# Substitutions in a minibinder against Deinococcus alkyl hydroperoxide reductase

Target, Deinococcus alkyl hydroperoxide reductase: MDWPAPTDFVHGDPLPSPQDWTRPGLVMTFNLECPGCVSRGIPFLKRLHAEFGDAVHLLAMHTSHGHRKLPREDVEPTLKKFAQTYAKLPFPVALDLSGTLARHWHTEGTPHWLAFAPGGDLIRSVYGSQENAQTRLQYLLEEWTGRGAEDRA

Starting binder: HHHHRRSRLLELMEDVFEFFEFLFDLLEEYGDPAGGDEEFEALEAAFEEELDEDGPSEEKLDEFYDRLYAAYIRIIRRIFRRRRRR

Folding the sequences together gives this model.
Amino acid sequence: MDWPAPTDFVHGDPLPSPQDWTRPGLVMTFNLECPGCVSRGIPFLKRLHAEFGDAVHLLAMHTSHGHRKLPREDVEPTLKKFAQTYAKLPFPVALDLSGTLARHWHTEGTPHWLAFAPGGDLIRSVYGSQENAQTRLQYLLEEWTGRGAEDRA
Amino acid sequence: HHHHRRSRLLELMEDVFEFFEFLFDLLEEYGDPAGGDEEFEALEAAFEEELDEDGPSEEKLDEFYDRLYAAYIRIIRRIFRRRRRR
Repeated sequence: MDWPAPTDFVHGDPLPSPQDWTRPGLVMTFNLECPGCVSRGIPFLKRLHAEFGDAVHLLAMHTSHGHRKLPREDVEPTLKKFAQTYAKLPFPVALDLSGTLARHWHTEGTPHWLAFAPGGDLIRSVYGSQENAQTRLQYLLEEWTGRGAEDRA
Repeated sequence: HHHHRRSRLLELMEDVFEFFEFLFDLLEEYGDPAGGDEEFEALEAAFEEELDEDGPSEEKLDEFYDRLYAAYIRIIRRIFRRRRRR
């Protein structure tokens, strides 16, 4: 399965491939030059982590797909500062420097949300950062964890 | 709802403060000596004005967020342009 190498994780501990997961997980592809990613996607992923992070895998993947390709030395220092200092992300951040992973998954652009079942099946693919995308992802994580599903119609 | 709304307001306030701090750090380390970002400076002054009153509403904080992200995009693109091979 195509997945970032351990050395491509620039924040937090490396996350193993979904083939090794015993829980489902959600990957958000993003880019530092993507306004919707930074203004809506990252804050929403932080909220998902606060509510579900003990029960699902969460990963932000910085991709060049749909954006200018930059050398790693031009991206990684700023990405680390964003993740560690400003956003204080409680989940791992990995690099898809070439954009190959995001392209393999047929992402439409950024932000793009990829839901993997335990064992590696891609079961949801959601593009965007607007409220309808967030609502769909919220319900998915509630369904996965059993949290809030009984209280929401 | 009161607890949920108060919690969200405090969270938004903290995020806005940290965003200003982050953009300040970016401008100091990577900014062009020829100048800063005029809209970011005006936004900082507007935010300080809100703090001198009763503090900004959630709606006002959302407006600050949008303008901060616009400033962020201008700043980050300028930083990445300077890092590219010339």

All structures and binding outcomes here are predictions from computer-generated models, not measurements.

Mutant 1. With E29->L, Y69->K and Y72->L, the binder is predicted to hold the target less firmly. In the parent, here the starting design, E29 forms a salt bridge with target K81, Y69 rests on target V38 and S39, and Y72 hydrogen-bonds to the target's L32 backbone. The mutant has no reliable pose, so its contacts are unknown.

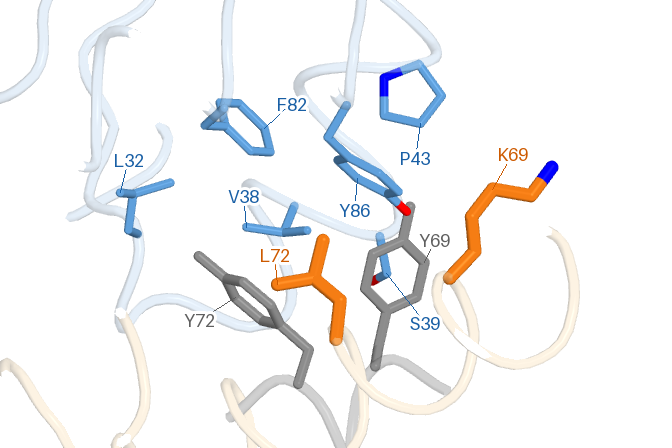
Y72->L and Y69->K near target L32, V38 and S39, with old side chains gray, new ones orange and target residues blue. These views use one predicted model apiece and draw its polar contacts as dashes; the text counts only contacts that most of the models share.

Mutant 2. The D25->A, R84->K variant is dropped, as it is predicted to bind worse. The parent's D25 only grazes target K81, while R84 sits near the positively charged target R68. Lysine keeps that potentially repulsive charge, but with no dependable pose the decline is unexplained.

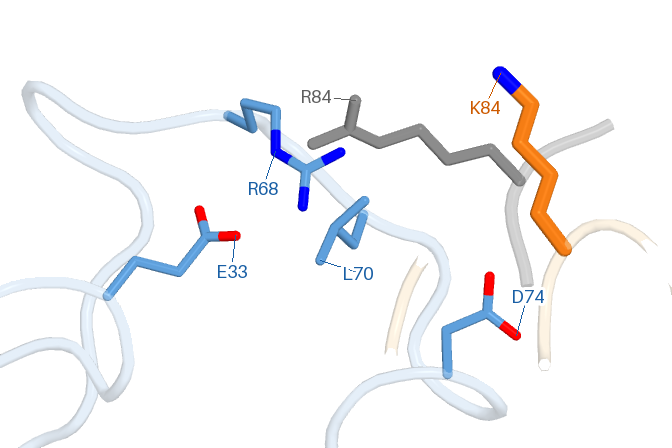
R84->K near target R68 and D74.

Mutant 3. With E29->D and I76->F in place, the binder underperforms the parent in the prediction. Aspartate may be too short to reach target K81, or phenylalanine too bulky where I76 meets target E33. The mutant's placement is too uncertain to tell.

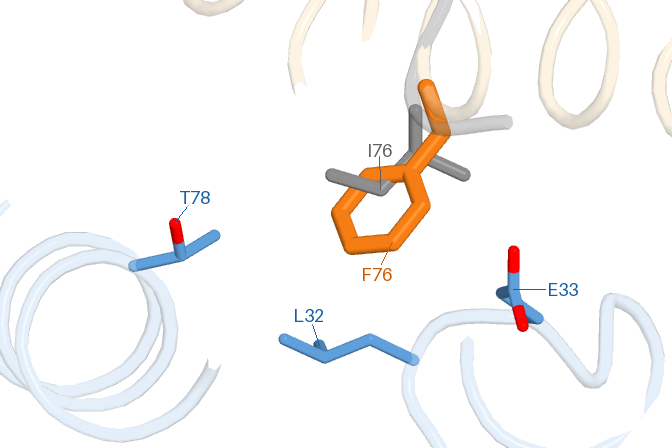
I76->F beside target L32 and E33.

Mutant 4. With Y72->F, F80->H and R81->E, the modelled grip weakens. Glutamate could relieve the binder's R81 charge conflict with target R68. However, position 72 loses its hydrogen-bonding hydroxyl, and a more polar ring replaces F80, which nestles against target L32, E33, L70 and T78. No trustworthy pose emerges.

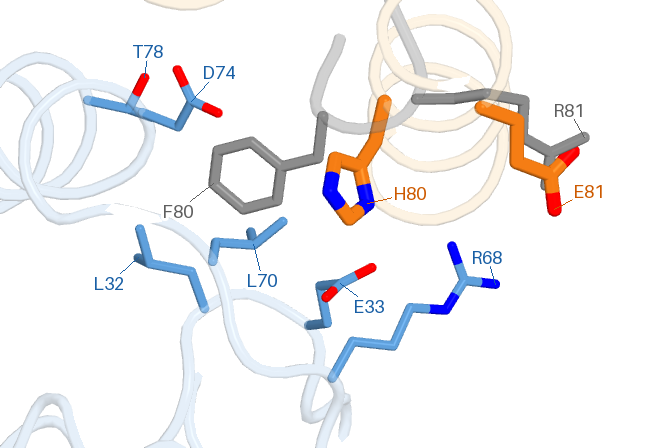
F80->H and R81->E near target L70 and R68, overlaid on the parent's pose.

Mutant 5. The F19->V, Y72->D variant is expected to bind worse and is discarded. The parent's F19 lies against target Y86, and Y72 against target L32 and V38. Smaller side chains may leave these surfaces uncovered, though the model cannot place the mutant confidently.

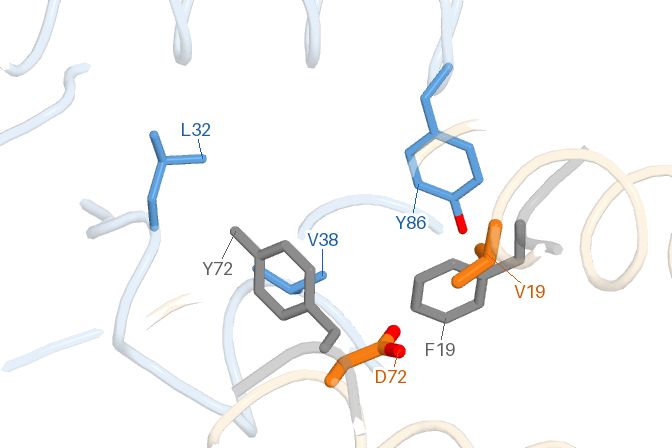
Y72->D and F19->V near target L32, V38 and Y86, overlaid on the parent's pose.

Mutant 6. With F19->Y, D25->M and F80->K in place, the binder is predicted to fall short of the parent. Lysine brings a charge to the leucine-lined target patch that F80 covers, which is plausibly costly. Without a settled pose, the substitutions at 19 and 25 remain suspects too.

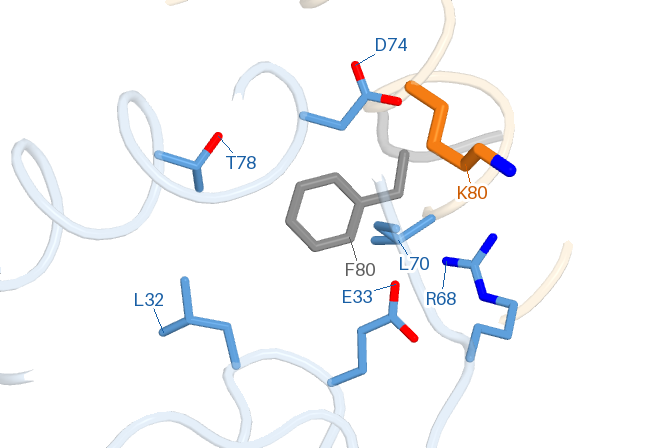
F80->K near target L32, L70 and R68.

Mutant 7. With R84->A, the binder is predicted to hold the target far more firmly, and becomes the new parent. Arginine put positive charge beside target R68, whereas the small, neutral alanine packs against it. Binder R77 also gains a hydrogen bond to the target's E33 backbone. Relief of repulsion probably lets the end of helix 3 settle closer.

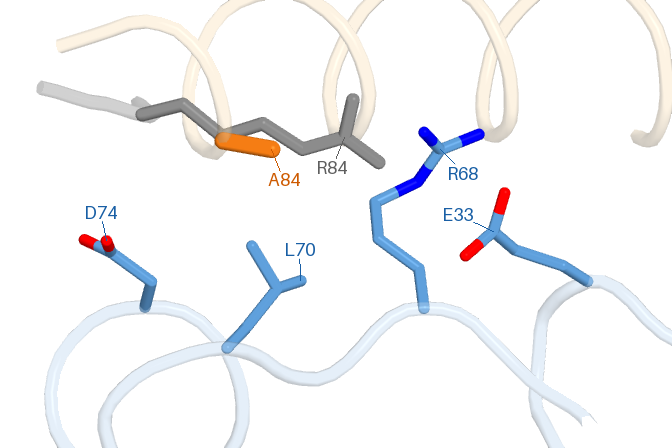
R84->A beside target R68.

Mutant 8. The I76->Y, F80->Y, A84->Q variant is dropped, with much poorer computed binding. All three side chains become larger and more polar where the parent fits against target E33, L32, L70 and R68. Crowding is a reasonable guess, but there is no reliable pose to check.

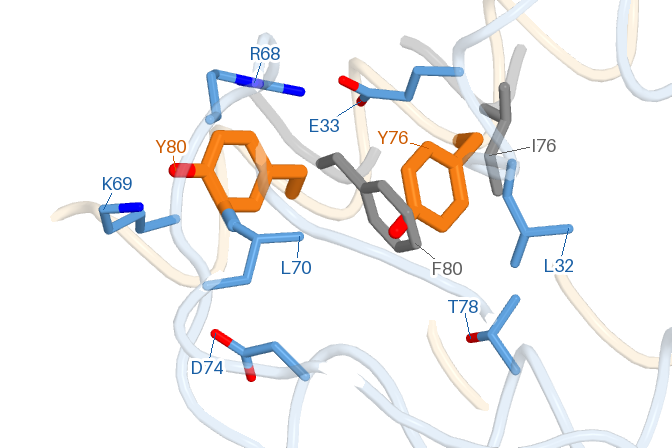
F80->Y and I76->Y near target L32, E33 and L70.

Mutant 9. With F22->L, Y72->P and R86->Q in place, the binder trails the parent badly in the prediction and has no clear pose. The parent's F22 contacts target K81, F82 and Y86, and its R86 pairs with target D74. Proline removes Y72's hydrogen-bonding group and may also distort helix 3, though the causes cannot be separated.

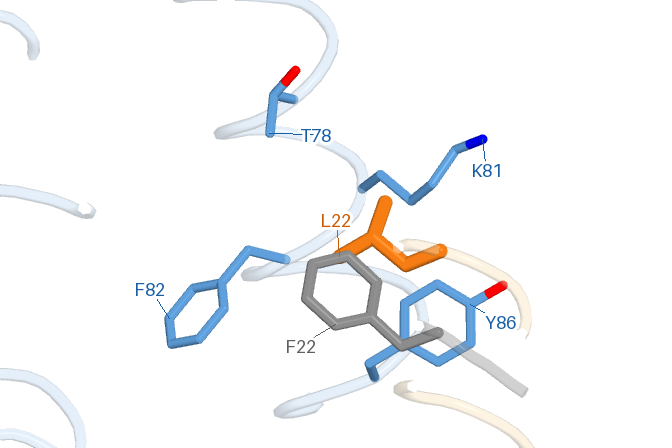
F22->L near target K81, F82 and Y86, overlaid on the parent's pose.

Mutant 10. With Y69->N, the predicted hold is far weaker. Tyrosine packed on target V38 and S39 and hydrogen-bonded to the V38 backbone; asparagine touches target P35 and hydrogen-bonds to S39. The binder shifts, pairing its D15 with target R47 and its E18 with target K46 instead of K88, while its R77 leaves target E33. The new contacts apparently do not repay the losses.

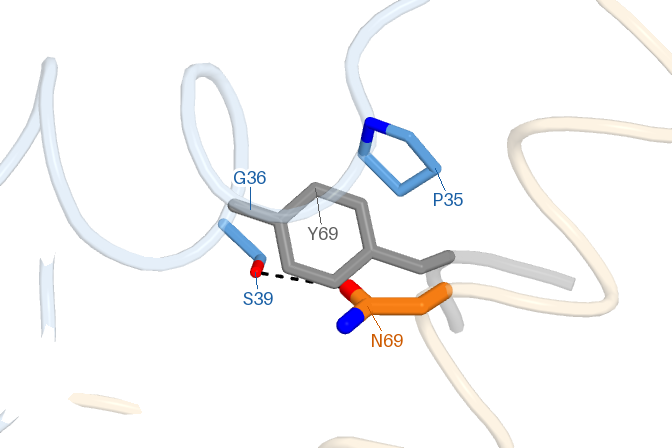
Y69->N near target P35, G36 and S39, with the parent overlaid on the new pose.

Mutant 11. The E29->D, I73->Y, R77->N variant is predicted to bind far worse and is set aside. It shortens the side chains that reach target K81 and E33, and puts a large ring where I73 meets target P35. Any of these could matter, and the pose is unresolved.

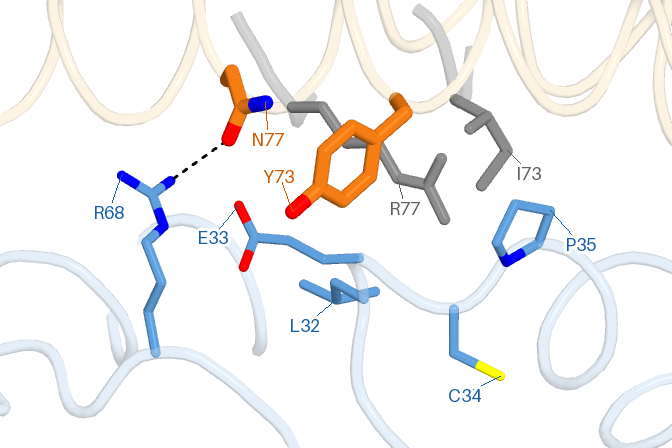
I73->Y and R77->N near target E33 and P35.

Mutant 12. With E18->V, F22->I and Y69->N in place, the binder is predicted to outperform the parent, and replaces it. The pose shifts. Position 18 trades a salt bridge with target K88 for packing on target P43, while I22 leaves target K81 and fits against V38, F82, Y86 and A87. Binder E11 pairs with target R47, and N69 sits as in mutant 10. Since Y69->N alone hurts, one or both helix 1 substitutions evidently compensate, perhaps through better hydrophobic packing.

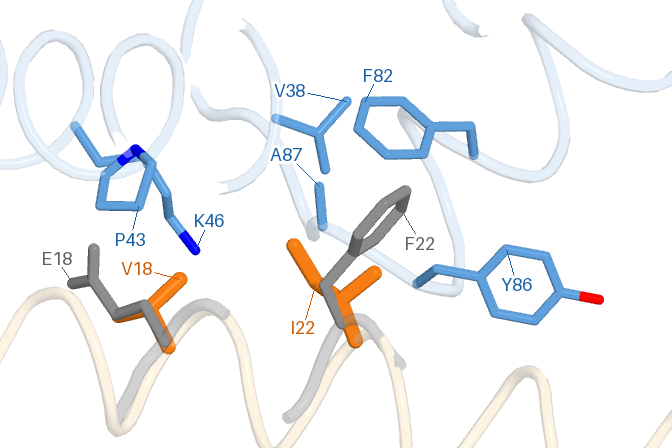
F22->I and E18->V near target P43, F82 and Y86, with the parent overlaid on the new pose.

Mutant 13. With R8->E, the binder is expected to hold the target much less firmly. R8 forms a salt bridge with target E131, and glutamate puts two negative charges together instead. Turning attraction into repulsion probably explains the loss in this setting.

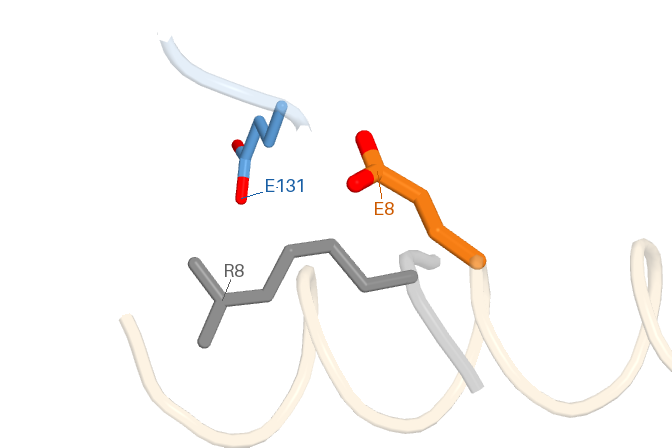
R8->E near target E131, with the parent overlaid on the new pose.

Mutant 14. The R8->E, F19->T variant is a keeper, predicted to bind better, and becomes the parent. Threonine contacts target V38 and S39 as phenylalanine did, but the pose shifts. Binder L12 now reaches target R40 and Y30 hydrogen-bonds to target T78, while E11 and V18 lose target R47 and P43. E8 still faces the like charge of target E131, now packing against it. Only F19->T distinguishes this from mutant 13, so the smaller side chain probably permits a better overall fit.

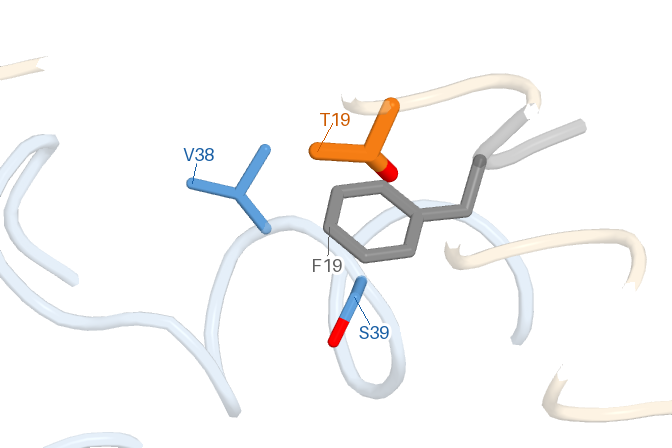
F19->T beside target V38 and S39.

Mutant 15. With E11->N and Y30->E in place, the binder underperforms the parent in the model. Neither residue at 11 makes a lasting target contact, whereas E30 only brushes target T78, to which tyrosine hydrogen-bonded. That lost bond is the likelier cause, although it is not tested alone.

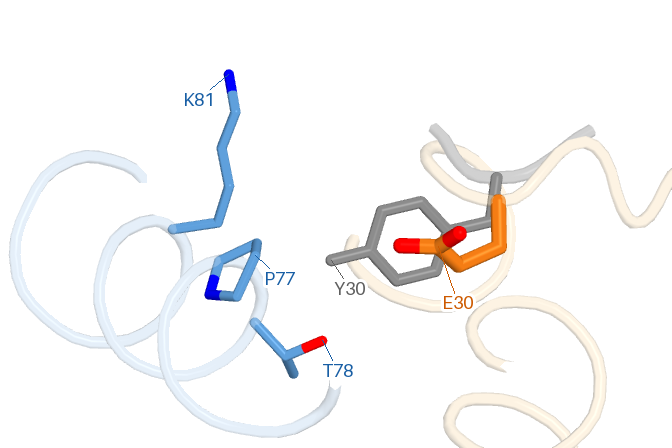
Y30->E near target P77, T78 and K81.

Mutant 16. With E29->F, the computed hold is far looser. Glutamate makes a salt bridge with target K81 and a hydrogen bond to target Y86. Phenylalanine can make neither and lies against target T85 and Y86. Other helix 1 contacts rearrange, and the extra hydrophobic surface seems a poor substitute for the polar anchor.

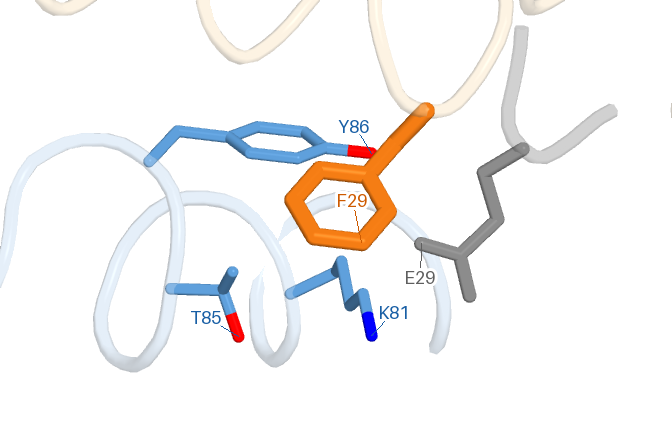
E29->F near target K81, T85 and Y86.

Mutant 17. The H3->P variant brings no appreciable predicted gain or loss, so the parent stays. Neither residue contacts the target steadily, and proline is probably tolerated this near the start of a helix.

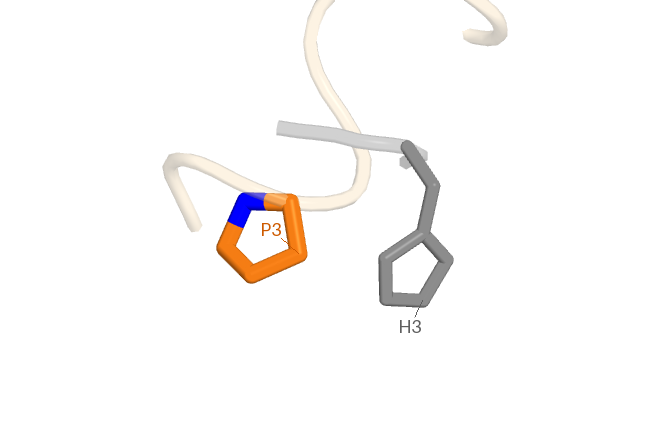
H3->P, with no target residue close enough to draw.

Mutant 18. With Y65->L, A71->V and R83->V in place, the binder roughly matches the parent in the prediction, and is not adopted. Leucine gives up Y65's faint contact with target G36, S39 and R40, position 71 stays off the interface, and position 83 moves from target P77 to D74. These sites seem peripheral, though their effects could cancel.

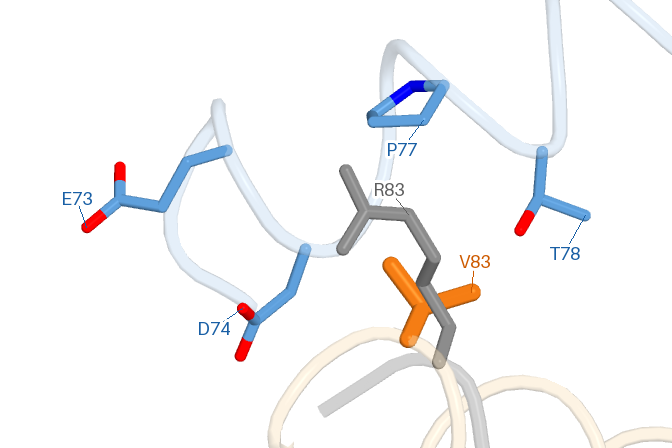
R83->V near target D74 and P77.

The best design is mutant 14, which carries R8->E, E18->V, F19->T, F22->I, Y69->N and R84->A. It has a confidently modelled interface and is predicted to bind far better than the start.

Final binder: HHHHRRSELLELMEDVFVTFEILFDLLEEYGDPAGGDEEFEALEAAFEEELDEDGPSEEKLDEFYDRLNAAYIRIIRRIFRRRARR

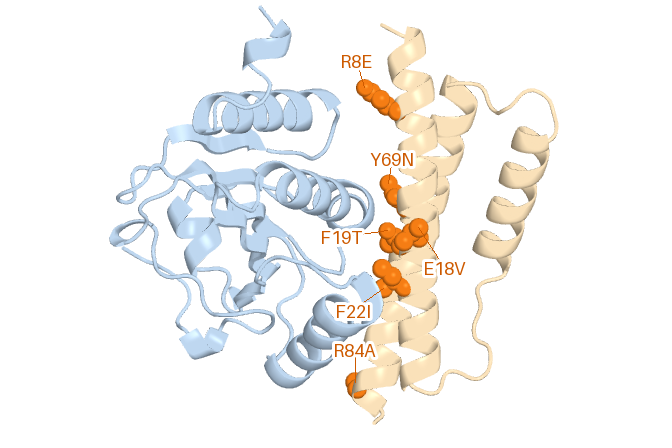
The final complex, with the target pale blue, the binder pale orange and substituted side chains as orange spheres.

For this target, the predictions favor a small, neutral residue at binder position 84 beside target R68, and glutamate at 29 to engage target K81 and Y86. Along helix 1, they favor compact T19 against target V38 and S39, hydrophobic I22 against target F82, Y86 and A87, and Y30 hydrogen-bonding to target T78. Binder D15 adds a salt bridge with target R47.

On helix 3, the favored design keeps aromatic Y72 and F80 and aliphatic I73 and I76 over the target surface formed by L32, E33, P35, V38 and L70, with binder R77 paired to target E33. Those positions were only changed in combinations, so their individual needs are less certain.

The predictions argue against positive charge at binder position 84, phenylalanine at 29, and adopting N69 or E8 alone. Those last two appear in improved designs only alongside other helix 1 substitutions and a shifted pose.